Side-chain substitutions in a minibinder against glutaredoxin

The target is a glutaredoxin from Thermoactinomycetaceae, with the sequence: MNNQQVTLLTHPGCFGGRRARNYLKNQRIPFEEIHWSEIPSEFRNKLNSLVVVSPTILVGNRVLRGFDSDQFQQVYHQQVKDE

The starting binder is: SEKEEKKKAEKKLNELQKKLNKLKEELKKEGKVNSMIVLAQDGKVSILFILRFKNKKGETVKGHVTKTYEEKKYNPDEVVADMRREIEREVEKN

Backbone model:
Amino acid sequence: MNNQQVTLLTHPGCFGGRRARNYLKNQRIPFEEIHWSEIPSEFRNKLNSLVVVSPTILVGNRVLRGFDSDQFQQVYHQQVKDE
Amino acid sequence: SEKEEKKKAEKKLNELQKKLNKLKEELKKEGKVNSMIVLAQDGKVSILFILRFKNKKGETVKGHVTKTYEEKKYNPDEVVADMRREIEREVEKN
């Protein structure tokens, strides 16, 4: 099982957010969900988003804007080599 | 070389993320923290903890702690200690 932290950043009621949430649950991938309104503006600026995209998915230290299951799988299963 | 520097930075960030997740889980059990974000970008590592805790009056208080560190200079153990201290300070204010 991959141990990368997965975080879902959403607006309430967003269709793409619901798709991402359902996908992660069906794949039994642990994740946390944070609504964009909970993130202070100074930190949102670090995410380089003048328009907060829902969903945004954090996979370890990688940022995915929007939900595409093929893109997510590619990123989630990519491993950091231990050397 | 640049490849070795990148590998070292990735290893250090992975170590930091593991330790911060541990801290998050500990503080969740203590009813102090709701969630956390770690972001590495532009030579910096930024950390956000979203707090939710009960004050001495029993009221639920929401807050946050955020700090930014230079990617090439930070020590993971020192960052974890710093974040724990700042979170505890924020909780104690209320």

All structures and effects on binding described here are computed predictions, not measurements.

The first mutant changes the binder's Lys24 to Ser and Ile37 to Val. Lys24 forms a salt bridge with target Glu32, and Ile37 lies against target Ile34, Ile39, Phe43 and Leu58. By the model, the mutant is less likely to bind, and the starting design stays. Ser24 makes no lasting contact, Val37 reaches only Phe43, and binder Gln17 loses target Gly60. Either shortened side chain could be responsible.

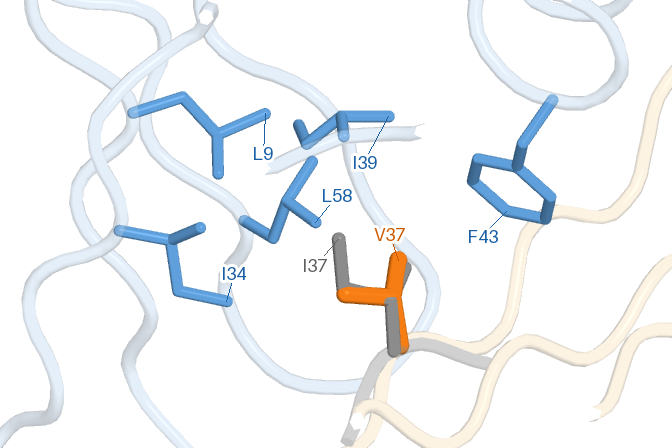
Ile37 to Val, with the old side chain in gray, the new in orange, and target residues including Ile34, Phe43 and Leu58 in blue. In every panel, a dashed line is a polar contact in that particular model; the description keeps to bonds found in a majority of the models.

Next, Gln17 to Arg is paired with Thr66 to Ile. Binder Gln17 hydrogen-bonds to the backbone of target Gly60, while Thr66 only grazes target Glu42 and Phe43. The model finds binding more likely, making this the best design so far. Arg17 keeps the Gly60 bond and adds one to target Asn61, and Ile66 settles against Pro40, Glu42 and Phe43. Longer polar reach and added nonpolar surface are both plausible causes.

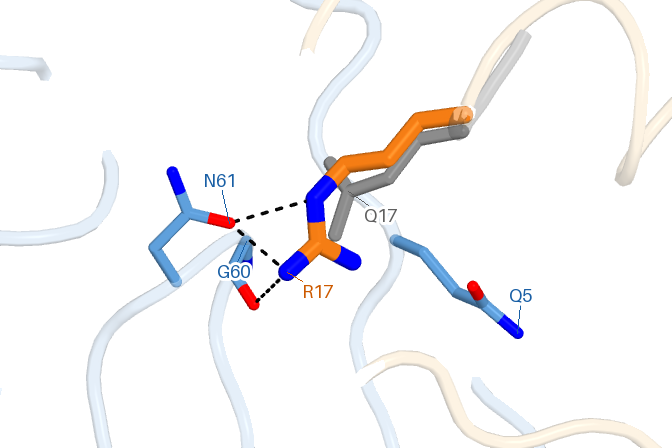
Gln17 to Arg, with target Gln5, Gly60 and Asn61.

On this background, Leu48 changes to Phe and Thr68 to Ser. Binder Leu48 rests on target Pro40 and Phe43, and Thr68 hydrogen-bonds to target Lys46. Predicted binding becomes less likely, and both are dropped. Ser68 preserves the bond and Phe48 additionally touches target Ile39, so the contacts do not explain the decline.

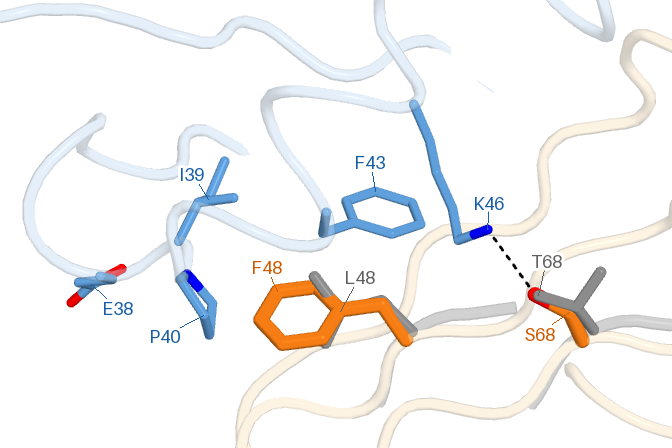
Leu48 to Phe and Thr68 to Ser, with target Ile39, Pro40, Phe43 and Lys46.

Another mutant combines Ser35 to Glu, at a binder position touching target Ile34, with Leu48 to Met, over target Pro40 and Phe43. It is less likely to bind, by the model, and is set aside. Glu35 brings a negative charge close to target Glu32, which may repel it. Met48 also reaches target Ile39, but binder Ile66 loses Pro40, so either substitution may contribute.

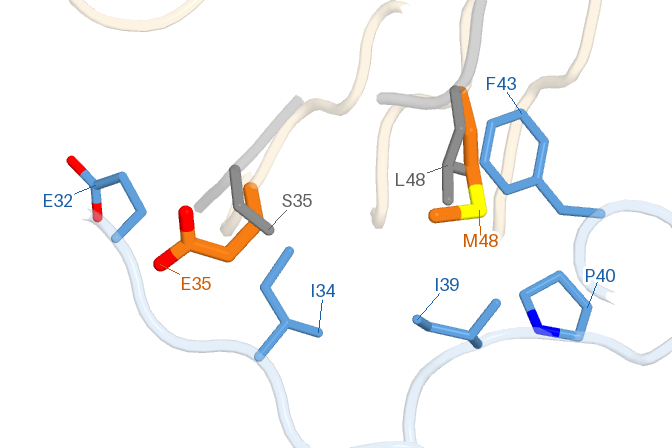
Leu48 to Met and Ser35 to Glu, with target Glu32, Ile34, Pro40 and Phe43.

In the binder's first strand, Ile37 changes to Thr and Leu39 to Phe. Here Ile37 contacts target Ile34, Phe43 and Leu58, and Leu39 contacts target Lys46 and Leu47. The predicted likelihood of binding rises, and this becomes the best design so far. Thr37 hydrogen-bonds to target Thr7 while retaining Ile34 and Phe43, and Phe39 extends to Phe43, Asn61 and Val63. Backbone hydrogen bonds also appear, from binder Met36, Val38 and Ala40 to target Glu32, Gln5 and Asn61 respectively, suggesting that the whole strand sits more closely.

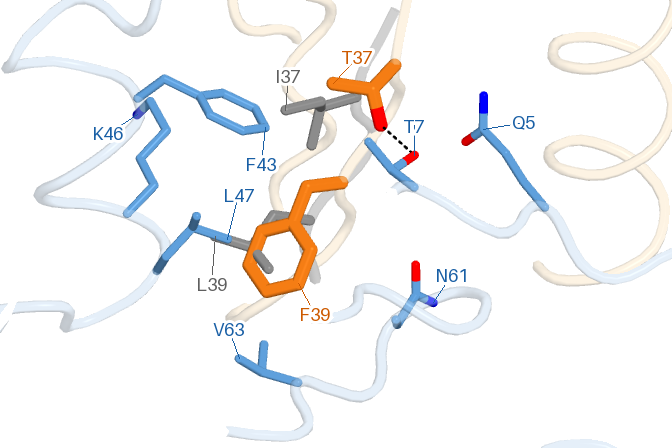
Ile37 to Thr and Leu39 to Phe, with target Thr7, Phe43, Leu47 and Val63.

Phe39 to Gln then accompanies His64 to Leu. Binder Phe39 occupies the largely nonpolar patch around target Phe43, Leu47 and Val63, and His64 leans on target Pro40. The model judges binding far less likely, and neither is kept. It cannot place the binder reliably. Burying a polar amide in that patch could be costly, although Leu64 may share the blame.

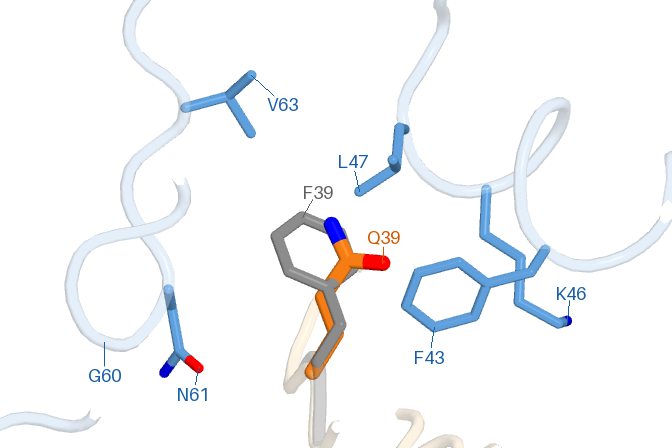
Phe39 to Gln laid onto the earlier design's pose, with target Phe43, Leu47 and Val63.

Leu48 to Phe is now made alone, at the binder's contact with target Pro40 and Phe43. This mutant is far less likely to bind, by the model, so Leu48 stays. No dependable arrangement of the complex emerges. Together with the earlier Phe and Met mutants, this suggests a space that fits leucine better than a bulkier or longer side chain.

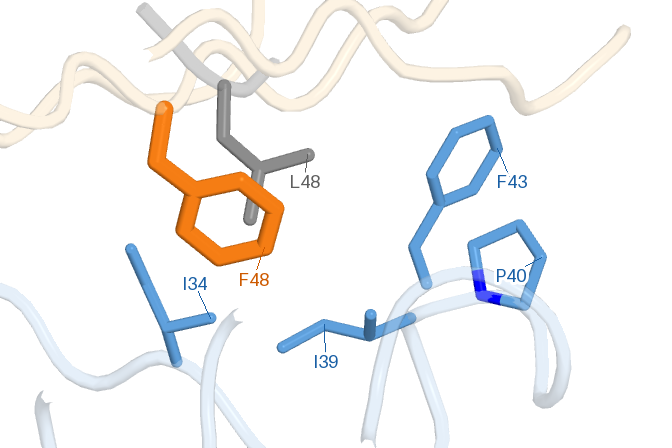
Leu48 to Phe, with target Ile34, Ile39, Pro40 and Phe43.

Glu10 to Arg reverses the charge of a binder helix residue with no lasting target contact. The prediction is essentially unchanged, and Glu10 remains. Arg10 only brushes target Val80 and Glu83, probably too loosely for the opposite charge to help.

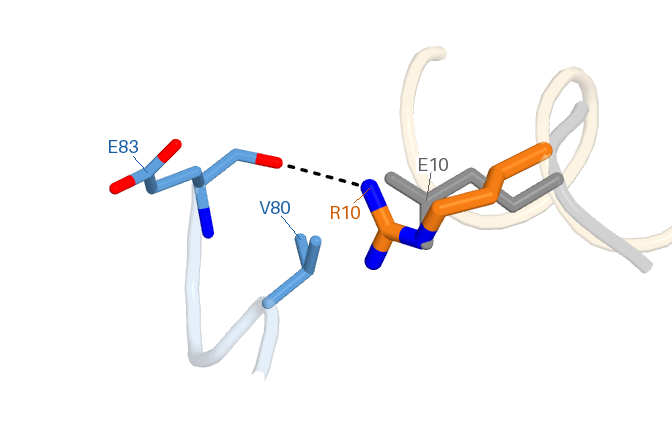
Glu10 to Arg, with target Val80 and Glu83.

Phe39 to Leu restores the original binder residue where the ring meets target Phe43, Lys46, Leu47, Asn61 and Val63. Binding is about as likely in the model, and Phe39 is retained. Leu39 still covers Phe43, Lys46 and Leu47, though the backbone bond from binder Ala40 disappears. Either hydrophobic residue appears adequate, which points to Thr37 as the main source of their earlier joint gain.

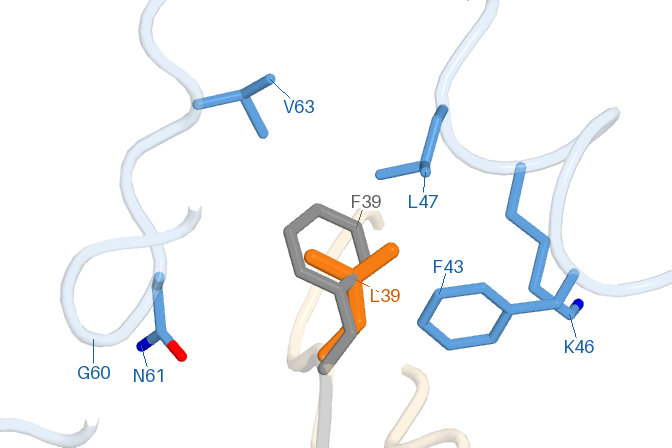
Phe39 to Leu, with target Phe43, Lys46, Leu47, Asn61 and Val63.

Ser46 to Ile enlarges a binder residue lying against target Phe43 and Lys46. The model sees little difference, so Ser46 stays. Ile46 touches the same partners, and its extra bulk apparently finds nothing further to fill.

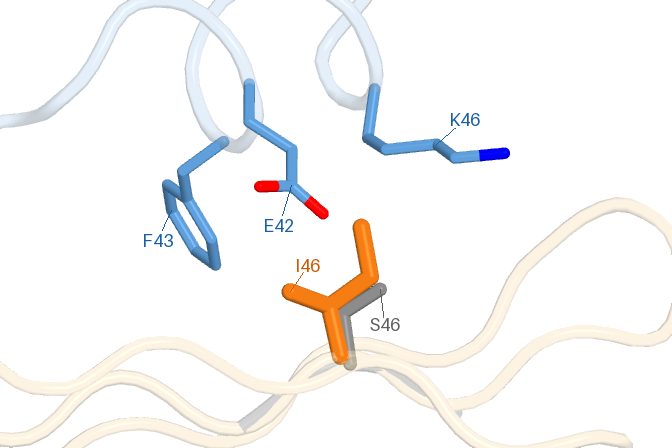
Ser46 to Ile, with target Glu42, Phe43 and Lys46.

Val38 to Thr alters a binder residue whose backbone hydrogen-bonds to target Gln5. By the model, this mutant is more likely to bind, and it becomes the best design so far. Thr38 keeps the backbone bond and adds a side-chain bond to Gln5, while binder Thr68 loses its bond to target Lys46. Threonine has valine's strand-favoring branched shape, so the added hydroxyl probably accounts for the gain.

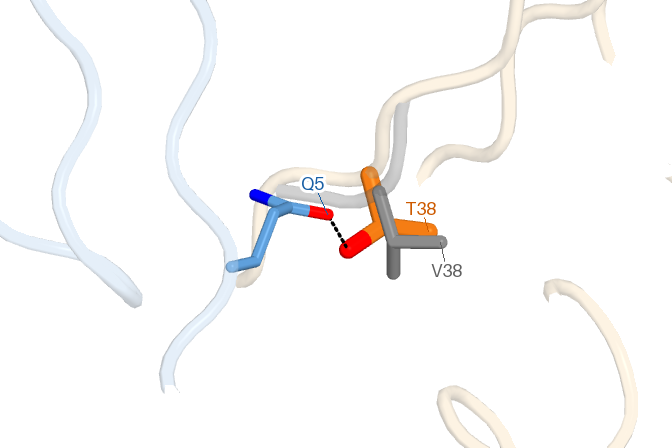
Val38 to Thr, with target Gln5.

Glu10 to Arg returns alongside Lys18 to Gln, both at binder positions without steady target contact. Predicted binding is about as likely as before, and neither is adopted. Arg10 skims target Asp82 and Gln18 skims target Asn3, contacts probably too slight to matter.

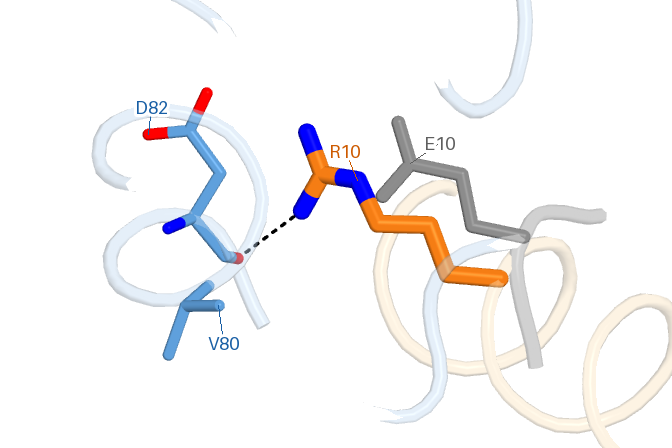
Glu10 to Arg, with target Val80 and Asp82.

Glu10 to Arg is also paired with Asn21 to Gln, another binder residue lacking a stable partner. The model rates this mutant about level with the best design so far, which stands. Arg10 grazes target Asp82 and Glu83, and Gln21 grazes target Glu32. Binder Lys28 loses its salt bridge to Glu32, suggesting that this bridge is dispensable.

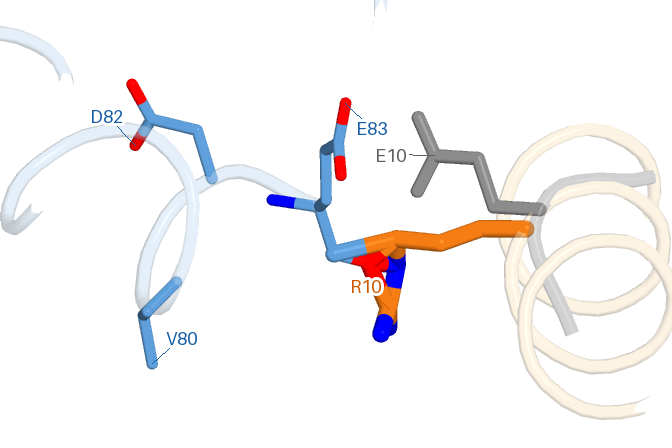
Glu10 to Arg, with target Val80, Asp82 and Glu83.

Ala9 to Leu and Glu10 to Arg change adjacent binder residues, neither engaged with the target. Again the predicted likelihood of binding hardly moves, and both are left out. Leu9 finds no partner and Arg10 only brushes target Val80. A new salt bridge from binder Lys3 to target Glu83 brings no evident benefit.

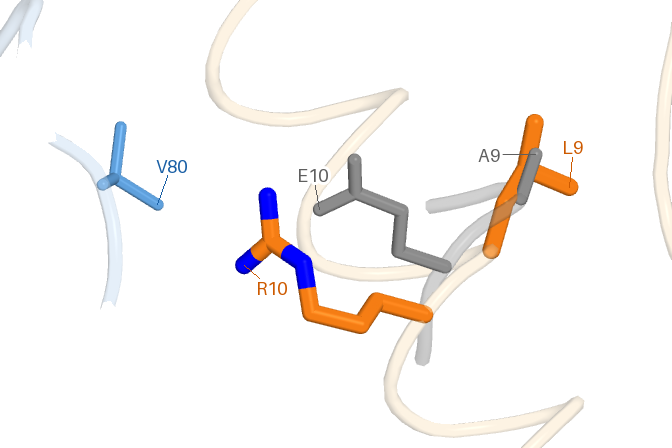
Glu10 to Arg and Ala9 to Leu, with target Val80.

Glu10 to Arg with Glu92 to Ala removes acidic binder side chains that have no steady target contact. The mutant is about equally likely to bind, by the model, and is not kept. Arg10 passes lightly by target Asp82 and Glu83, and Ala92 remains unengaged. Making the binder more positive at these sites seems insufficient.

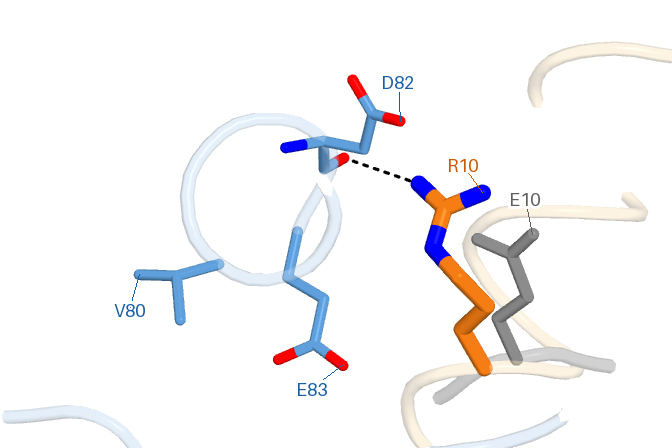
Glu10 to Arg, with target Val80, Asp82 and Glu83.

Arg17 to Leu is combined with Gln41 to Glu. Binder Arg17 lies against target Gln5 and Gly60 and hydrogen-bonds to Asn61, whereas Gln41 only grazes target Lys46 and Asn48. Binding becomes far less likely in the model, and both are rejected. Leu17 merely brushes target Asn3 and Gln5, Glu41 stays marginal to Lys46, and binder Met36 and Thr38 lose their hydrogen bonds. Losing the arginine may unseat the first strand, though Glu41 could contribute.

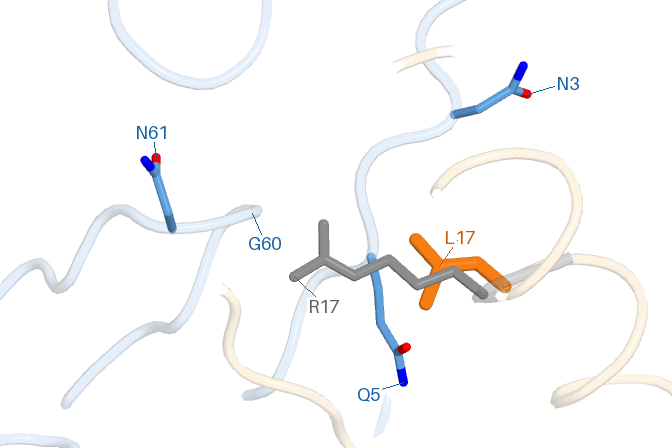
Arg17 to Leu, with target Asn3, Gln5, Gly60 and Asn61.

The best design overall carries Gln17 to Arg, Ile37 to Thr, Val38 to Thr, Leu39 to Phe and Thr66 to Ile. By the model, it is far more likely to bind than the starting design, and its interface is predicted with confidence. Its sequence is: SEKEEKKKAEKKLNELRKKLNKLKEELKKEGKVNSMTTFAQDGKVSILFILRFKNKKGETVKGHVIKTYEEKKYNPDEVVADMRREIEREVEKN

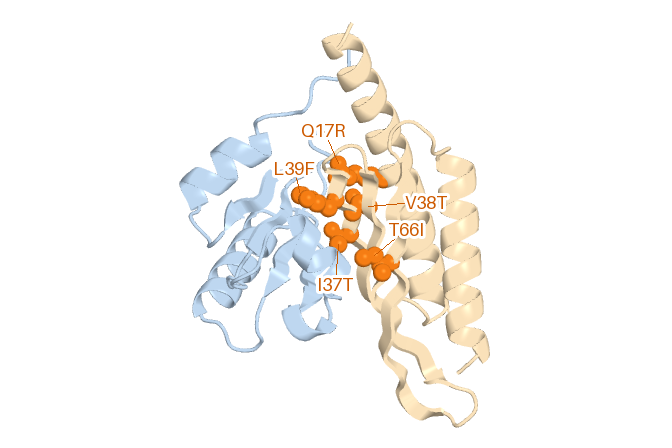
The whole final complex, with the target in pale blue, the binder in pale orange, and side chains that differ from the start as orange spheres.

The predictions favor a binder whose first strand makes backbone hydrogen bonds to target Glu32, Gln5 and Asn61, with threonines at binder positions 37 and 38 offering hydroxyls to target Thr7 and Gln5. Around target Phe43 they favor hydrophobic side chains: Phe or Leu at binder position 39 and Leu at 48. Binder Ile66 on that surface and Arg17 at the target's Gly60–Asn61 loop are supported as a pair, and Lys24 supplies a complementary charge for target Glu32.

The clearest substitution to avoid is Phe at binder position 48. Evidence from paired changes also argues, less firmly, against Gln at 39, Leu at 17, and an acidic residue at 35 beside target Glu32. Changes at the binder's periphery, including positive charge near the target's acidic tail, offer little predicted gain.